# Nanobody mutants at the interface with an Immunity protein 63 domain

The target was an Immunity protein 63 domain-containing protein from Eubacteriales.

Target sequence, possibly a single domain: MLDTRYYEGYEGEGEVKVWSEENGNEDGIVIWIGFFNTILEGCFSSEFQKNGIIECYFNQDGFYDEKWEMKYPHIVLEELKRFNEKLLDTRNEEIIKKSKEVVEQLVSFINMAVRNEKNIYVEYD

Starting nanobody, numbered sequentially rather than by an antibody scheme: EVQLVESGGGLVRAGGSLRLSCAASLRSPGLSIKFMGWFRQDPGKEREFVAAIRWSSGVTSYPDSVKGRFTISKDNARNAVYLQMNNLKPEDTAVYYCAVVATDSSTGLGHTYWGQGTQVTVSS

In silico complex, binder last:
Amino acid sequence: MLDTRYYEGYEGEGEVKVWSEENGNEDGIVIWIGFFNTILEGCFSSEFQKNGIIECYFNQDGFYDEKWEMKYPHIVLEELKRFNEKLLDTRNEEIIKKSKEVVEQLVSFINMAVRNEKNIYVEYD
Amino acid sequence: EVQLVESGGGLVRAGGSLRLSCAASLRSPGLSIKFMGWFRQDPGKEREFVAAIRWSSGVTSYPDSVKGRFTISKDNARNAVYLQMNNLKPEDTAVYYCAVVATDSSTGLGHTYWGQGTQVTVSS
């Protein structure tokens, strides 16, 4: 089942899906591209994480060409845990609030998928 | 959309220095740069991250292989980044590519644009 709470109200704009397969169905989170970009800004730091989501985003043309398999979810978890709202360009309180919620939901989802030995994918739609 | 012009590559002896430059031309109104950076690649190998800077904050990032030797900086007025490469080693030999992540303010879509690359050769 896909959680669409973080895309509702942004239909027609870009979305990022972070998902795993569960019994032939997709489980995951659908994120408005604006929240996703905000998260990446907040996670960017002087401590580079090879094979993380930021490096992959640079190399994968923003995930536009095909889905990206998260081969190293623990690295991505460490990147997400570094989210710092003080690094953000935006001063919009609602965007900041929602981006923080998305970070929490992503961490929870990734941890659950890893515990259940599921492959995790990131895809732009 | 975005055109990238790279320069500054060349041949240098080990221990030497080079400075790479990359300027971005934003061809559409409403595009904004989010990240600029450098990657490098030897023939037959995977592209390797070298340096990046977040455009708004100026926060920089480097892998351990270049940290302390390479410095990325930016020029907001020119939409340009520079890579100062010091204490160069033969293993730094590669084609260096500039990359820009820019977003369209009307759609929120981001896209990575790549330069054509500039050769850096470090001789022992």

All structures and binding outcomes described here were predicted by computation, not measured.

## The Phe44–Phe58 surface and neighbouring Asn37

The first mutant combined Phe35Leu, Val59Ala, Thr107Asp and Thr112Met. In the starting binder, Phe35 of CDR1 lay against target Phe44 and Phe58, and Val59 of CDR2 against target Phe44 and Ser45. In CDR3, Thr107 grazed target Glu13 and Ile33, and the Thr112 backbone hydrogen-bonded to target Asp61. Much weaker binding was computed for this mutant. It could not be placed reliably on the target, and no single mutation could be blamed.

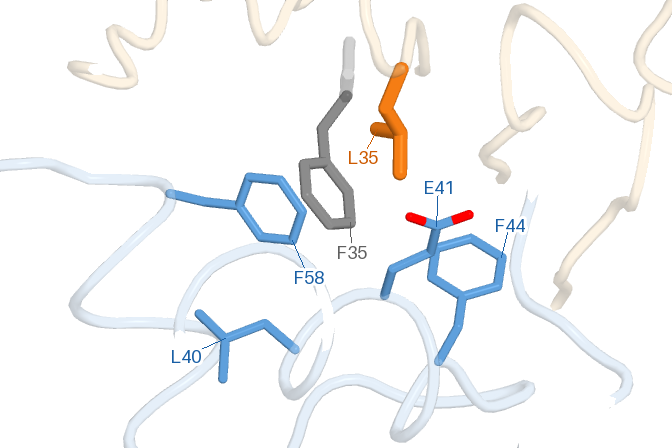
Phe35Leu near target Phe44 and Phe58, with the old side chain gray, the new one orange and target residues blue. The close-ups each come from a single predicted structure, whose polar contacts are dashed; only those that persist from model to model count as bonds in the text.

The next mutant carried Phe35Ile, Ala52Ser, Ile53Ala and Ser56Val. Binder Phe35 and Ala52 both met target Phe44, which Ile53 only brushed, while Ser56 hydrogen-bonded to target Asp89. When assessed, the mutant was predicted to bind far less strongly than the starting design. No dependable complex emerged. Both mutants so far had removed the Phe35 ring, making it a possible shared cause.

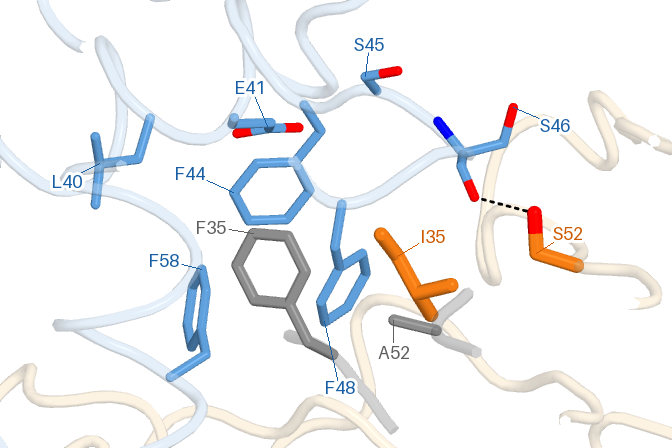
Phe35Ile and Ala52Ser beside target Phe44, Phe48 and Phe58.

Thr103Ile altered a CDR3 residue in marginal contact with target Asn37. In short, the prediction was better binding, and this mutant became the running best. Ile103 settled against Asn37, and binder Ser61 gained contact with target Ser46. The larger, nonpolar side chain probably filled space that threonine had left open.

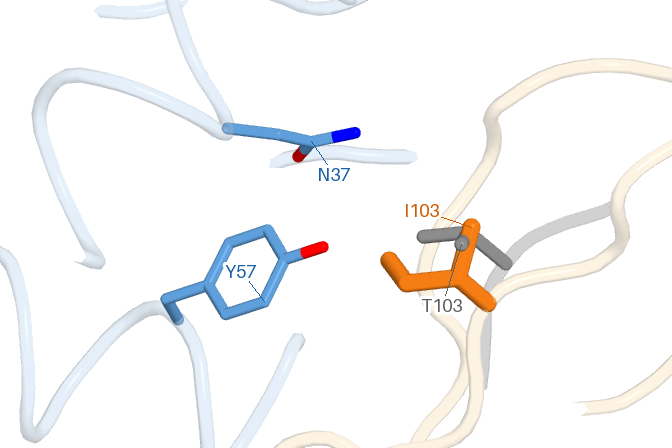
Thr103Ile with target Asn37 and Tyr57.

Arg54Leu, Val101Ile, Gly110Asn and Thr112Ala were then introduced together. Binder Arg54 had touched target Phe44, formed salt bridges to Glu41 and Asp89, and hydrogen-bonded to the Leu87 backbone. Val101 had met target Tyr57 and Phe58, the Gly110 backbone had bonded to target Tyr57 and Tyr64, and Thr112 had engaged target Phe58. The changes seemed to do little to predicted binding and were not kept. Leu54 still touched Glu41 and Phe44, Ile101 and Ala112 stayed against Phe58, and Asn110 added a hydrogen bond to target Asn37. The lost salt bridges were either dispensable or offset by the other mutations.

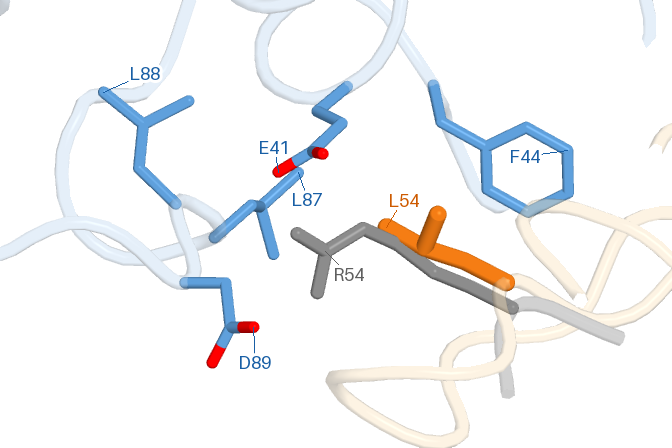
Arg54Leu among target Glu41, Phe44, Leu87 and Asp89.

Ile103Val shortened the binder side chain resting on target Asn37. This mutant was predicted to lose affinity, so isoleucine stayed. Val103 made no persistent target contact, and binder Ser61 lost its contact with target Ser46. Since valine is about the size of threonine, the benefit of isoleucine probably depended on reach as well as nonpolar character.

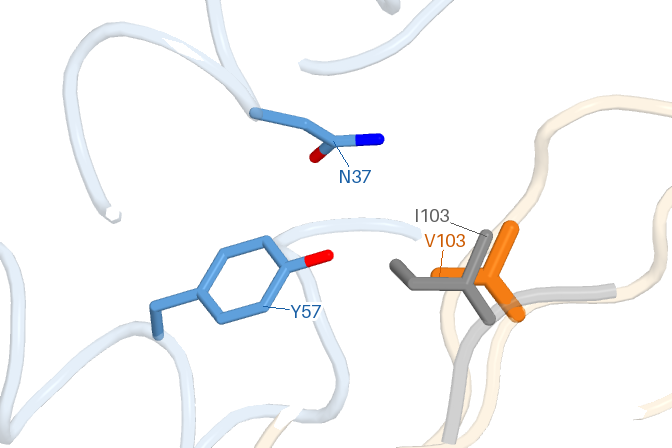
Ile103Val with target Asn37 and Tyr57.

Another mutant combined Lys34Arg, Phe35His, Thr60Leu and Thr112Asp. Binder Lys34 had formed salt bridges with target Glu41 and Asp89, and Phe35 had lain on the two target phenylalanines. Thr60 had skimmed target Ser45 and Ser46, while Thr112 had touched target Phe58 and bonded to its backbone. The prediction marked this as probably a much worse binder. Without a reliable pose, the cause remained open, although placing polar histidine and charged aspartate near Phe58 may have been costly.

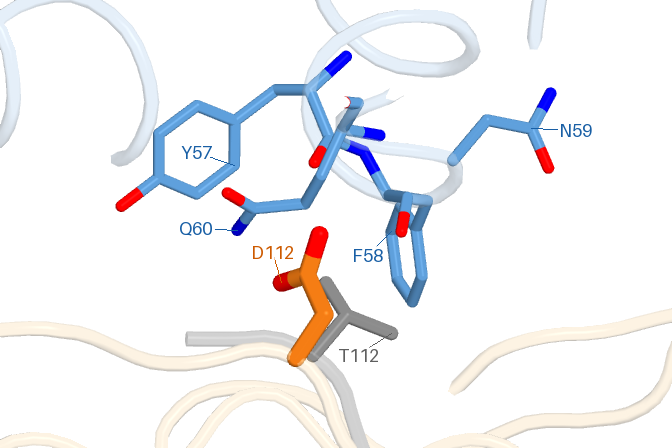
Thr112Asp, laid onto the earlier design's pose, near target Tyr57, Phe58 and Asn59.

Phe35Leu was next paired with Ser61Arg, Val101Ile and Gly108Gln. Binder Phe35 and Val101 had shared target Phe58. Ser61 had nestled against target Phe44, Ser46 and Phe48, bonding to the backbone of that loop, and the Gly108 backbone had bonded to target Asn37. The computation gave far weaker binding than for the running best. No credible placement was found. Arginine may have been too large for the Ser61 site, but the missing Phe35 ring was again a candidate.

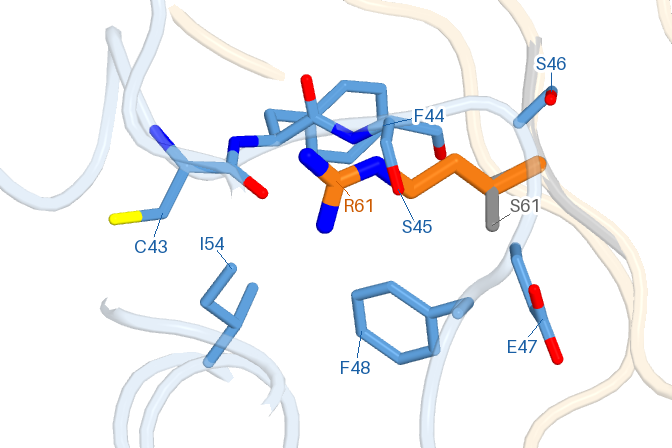
Ser61Arg, laid onto the earlier design's pose, beside target Phe44, Ser45, Ser46 and Phe48.

Phe35Val changed only the binder residue spanning target Phe44 and Phe58. Assessed alone, it was predicted to bind much less strongly than the running best. The complex was no longer well defined, suggesting that the large aromatic ring anchored the binder on this hydrophobic surface. That reading also fitted the leucine, isoleucine and histidine mutants, although it did not clear their accompanying mutations.

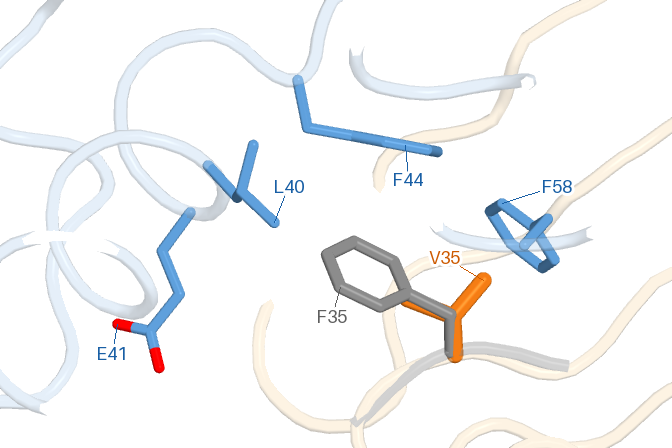
Phe35Val, laid onto the earlier design's pose, with target Leu40, Glu41, Phe44 and Phe58.

## CDR2 and the target surface around Glu41 and Phe44

Arg54Met replaced the binder arginine that touched target Phe44 and formed salt bridges to Glu41 and Asp89. Put briefly, better binding was predicted, and the mutation joined Thr103Ile in the running best. Met54 lay along target Glu41, Phe44 and Leu87. Binder Phe35 gained contact with target Leu40 and binder Pro63 with target Phe48, while binder Ser56 exchanged its hydrogen bond to Asp89 for simple contact. The salt bridges may not have repaid the cost of stripping water from arginine beside a hydrophobic patch.

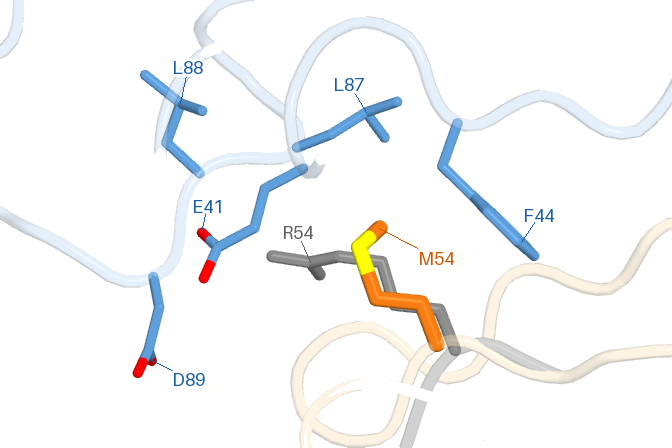
Arg54Met among target Glu41, Phe44, Leu87 and Asp89.

Ala52Glu, Thr60Asp, Ser61Gly and Gly108Asp followed as a group. Binder Ala52 had touched target Phe44 and Phe58, Thr60 had skirted the Phe44 loop, and Ser61 had touched Phe44 and bonded to the target Ser45 backbone. Gly108 had bonded through its backbone to target Asn37. These changes seemed to hurt predicted binding severely. Glu52 no longer met Phe58, Gly61 lost the serine's hold on the loop, and Asp108 kept its backbone bond but approached target Glu13. Asp60 remained peripheral. Lost contacts and repulsion between like charges probably both contributed.

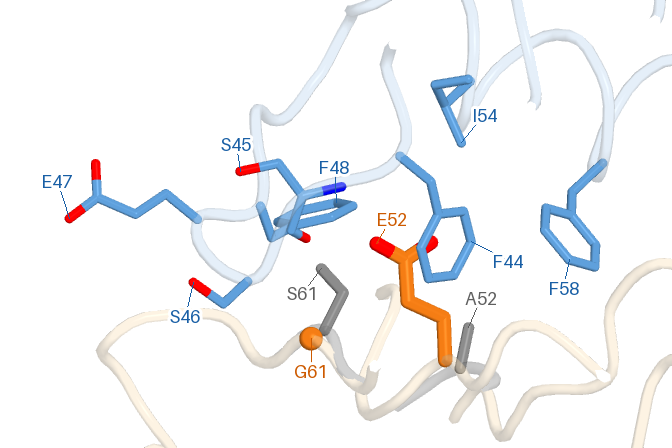
Ser61Gly and Ala52Glu near target Phe44, Ser45, Ser46 and Phe58.

## The CDR3 contacts and the Glu41–Asp89 edge

Leu109Ser altered the CDR3 side chain that leaned on target Tyr124. The mutant lost affinity in the model and was set aside. Ser109 only grazed target Ile33, presumably because a short, polar side chain could not cover the tyrosine ring as leucine had.

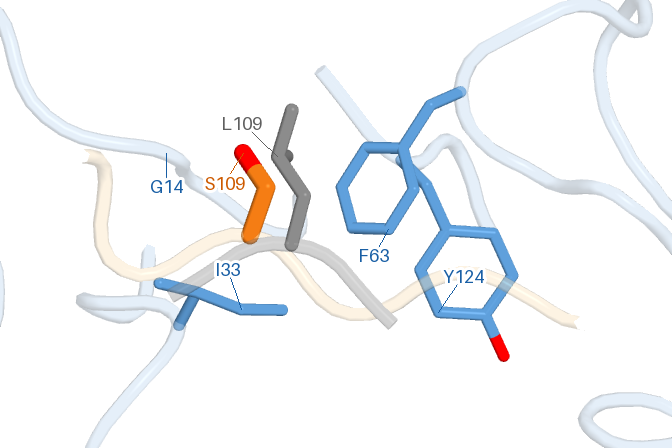
Leu109Ser with target Ile33, Phe63 and Tyr124.

The next mutant combined Lys34Leu, Met54Asn, Val59Ile and Val101Ile. Binder Lys34 had paired with target Glu41 and Asp89, and Met54 had touched target Glu41, Phe44 and Leu87. Val59 had met target Phe44 and Ser45, and Val101 target Tyr57 and Phe58. The prediction identified this as probably a much better binder, and all four mutations entered the running best.

Leu34 now rested against Glu41, and Asn54 hydrogen-bonded to that residue's backbone while touching Phe44. Ile59 extended to target Ser46 and Leu87, and Ile101 kept the valine's partners. Binder Phe35 also reached target Glu41 and Ile54, and binder Ser57 reached Leu87. A closer fit with less buried charge was a plausible explanation, but the gain could not be assigned to one mutation.

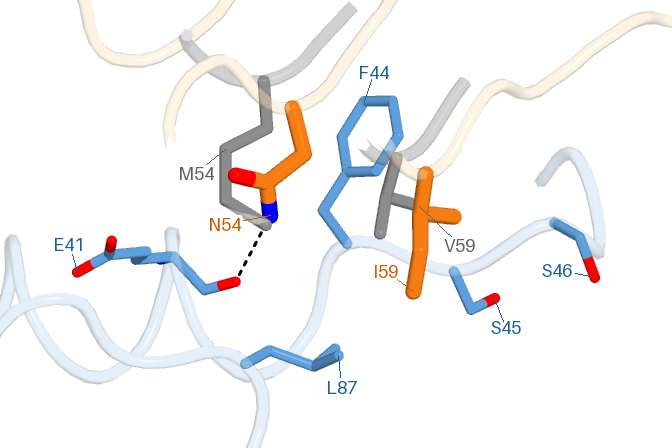
Val59Ile and Met54Asn with target Glu41, Phe44, Ser45, Ser46 and Leu87.

Ile101Tyr enlarged the binder residue lying against target Tyr57 and Phe58. Much weaker binding was computed. Tyr101 kept both partners and added a hydrogen bond to Tyr57, and contacts appeared elsewhere with target Asn37 and Asn59. However, the binder Gly110 backbone lost its own bond to Tyr57, and binder Ser57 left target Leu87. The bulky ring may have disturbed a site that accommodated valine and isoleucine.

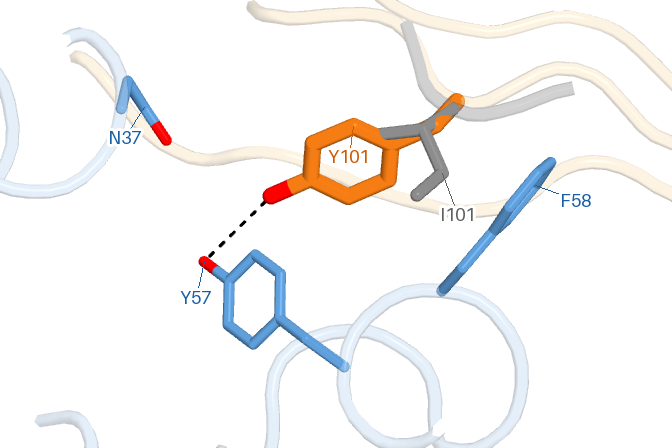
Ile101Tyr beside target Asn37, Tyr57 and Phe58.

Asn54Arg restored the original binder residue where asparagine had touched target Phe44 and bonded to the Glu41 backbone. This mutant was expected to bind less strongly than the running best. The salt bridges to target Glu41 and Asp89 returned, but binder Phe35 lost contact with Glu41, and binder Ser56 switched its hydrogen bond from Glu41 to Asp89. Together with Arg54Met, this suggested that arginine's bulk or charge cost more here than its salt bridges supplied.

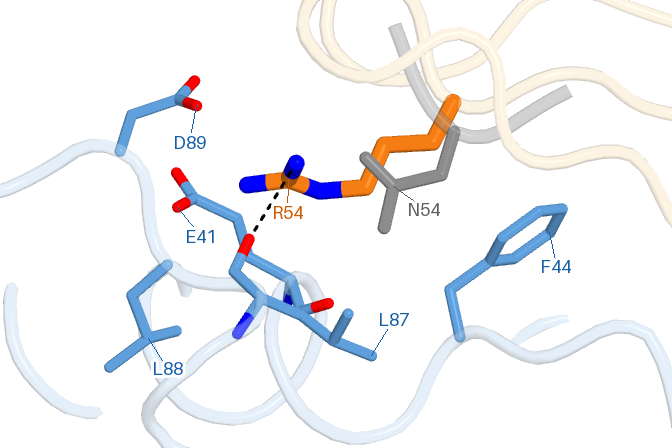
Asn54Arg among target Glu41, Phe44, Leu87 and Asp89.

## The CDR3 backbone and the CDR2 rim

Phe35Ala, Ser56Glu, Val100Pro and Gly108Ser came together. Binder Phe35 by now contacted target Leu40, Glu41, Phe44, Ile54 and Phe58, while Ser56 engaged target Glu41, Leu87 and Asp89. Val100 just reached Phe58, and the Gly108 backbone bonded to target Asn37. In brief, far worse binding was predicted. No trustworthy pose remained. Removing the Phe35 ring may have sufficed, and a glutamate beside two acidic target residues could have added repulsion.

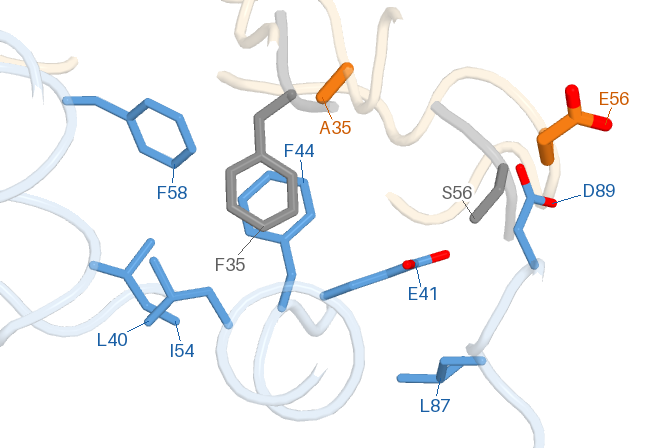
Phe35Ala and Ser56Glu with target Glu41, Phe44, Phe58, Leu87 and Asp89.

Another mutant carried Ala52Gln, Ser57Lys, Gly110Arg and Thr112Pro. Binder Ala52 had touched target Phe44, and Ser57 target Leu87. The Gly110 backbone had bonded to target Tyr57 and Tyr64, and Thr112 to target Tyr57, Phe58 and Asp61. The changes appeared to harm modelled binding greatly. The pose was too uncertain to reveal why, but three small residues had become large, and proline lacks the backbone amide hydrogen that Thr112 probably donated to Asp61.

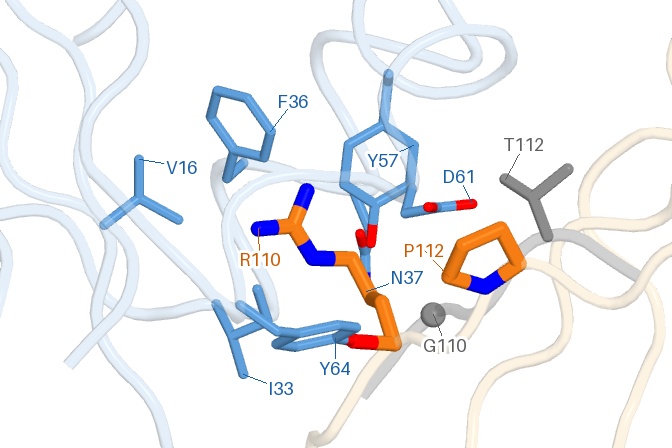
Gly110Arg and Thr112Pro near target Asn37, Tyr57, Asp61 and Tyr64.

Asn54His, Thr60Asn, Leu109Ile and Gly110Pro were also combined. Binder Asn54 had engaged target Glu41 and Phe44, with Thr60 at the fringe of the Phe44 loop. Leu109 had rested on target Tyr64 and Tyr124, and Gly110 had made its backbone bonds to Tyr57 and Tyr64. The mutant showed a large loss of predicted affinity. His54, Asn60 and Ile109 kept similar neighbours, whereas Pro110 pressed against target Ile33, Asn37 and Tyr57 without the glycine's hydrogen bonds. Binder Thr112 also lost its bond to the target Phe58 backbone. Proline was the likeliest cause, though it was not tested alone.

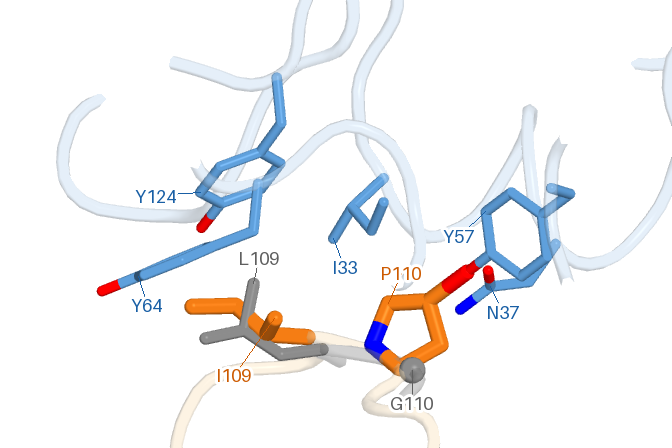
Gly110Pro and Leu109Ile with target Ile33, Asn37, Tyr57, Tyr64 and Tyr124.

Ile59Phe placed a ring where the binder's isoleucine had met target Phe44, Ser45, Ser46 and Leu87. The model rated it as probably a worse binder. Phe59 kept the same partners, and contact with target Phe48 merely passed from binder Pro63 to Ser61, so the contacts did not explain the decline.

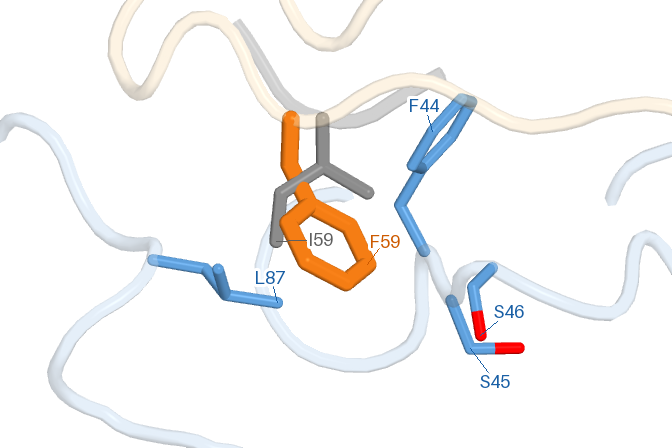
Ile59Phe with target Phe44, Ser45, Ser46 and Leu87.

## The interface as a whole

The best design overall carried Lys34Leu, Arg54Asn, Val59Ile, Val101Ile and Thr103Ile. It was predicted to bind far better than the starting nanobody, with a confidently modelled interface.

Final sequence: EVQLVESGGGLVRAGGSLRLSCAASLRSPGLSILFMGWFRQDPGKEREFVAAINWSSGITSYPDSVKGRFTISKDNARNAVYLQMNNLKPEDTAVYYCAVIAIDSSTGLGHTYWGQGTQVTVSS

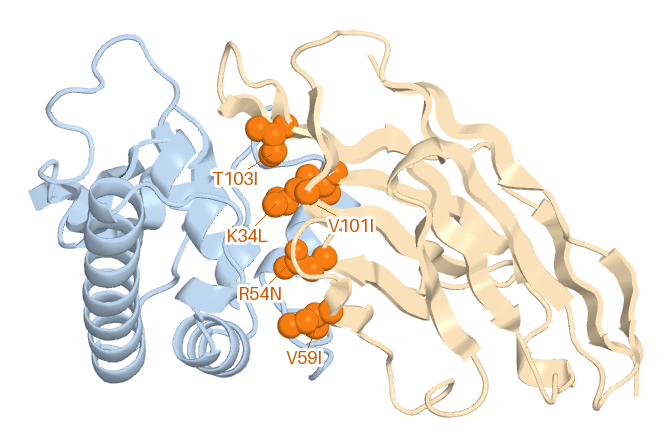
The whole final complex, with the target pale blue, the binder pale orange and side chains that differ from the start as orange spheres.

The predictions favored a binder built around target Phe44 and Phe58, with phenylalanine at binder position 35 spanning both. Every mutant lacking that ring fared far worse. Around it, they favored medium-sized aliphatic side chains: isoleucine over an aromatic ring at binder positions 59 and 101, and leucine over serine at 109, against target Tyr124. Isoleucine was also preferred to threonine or valine at 103, although its contact with target Asn37 did not persist in the final model.

Beside target Glu41 and Asp89, the predictions did not call for complementary charge. Methionine and asparagine each outperformed arginine at binder position 54, and the best design had leucine at 34. Evidence from combined mutations, and therefore less certain, favored small residues at binder positions 52, 56 and 61 and intact backbone hydrogen bonds at 108, 110 and 112. It also argued against proline at 110 or 112, and against acidic side chains near target Glu13, Glu41 or Asp89.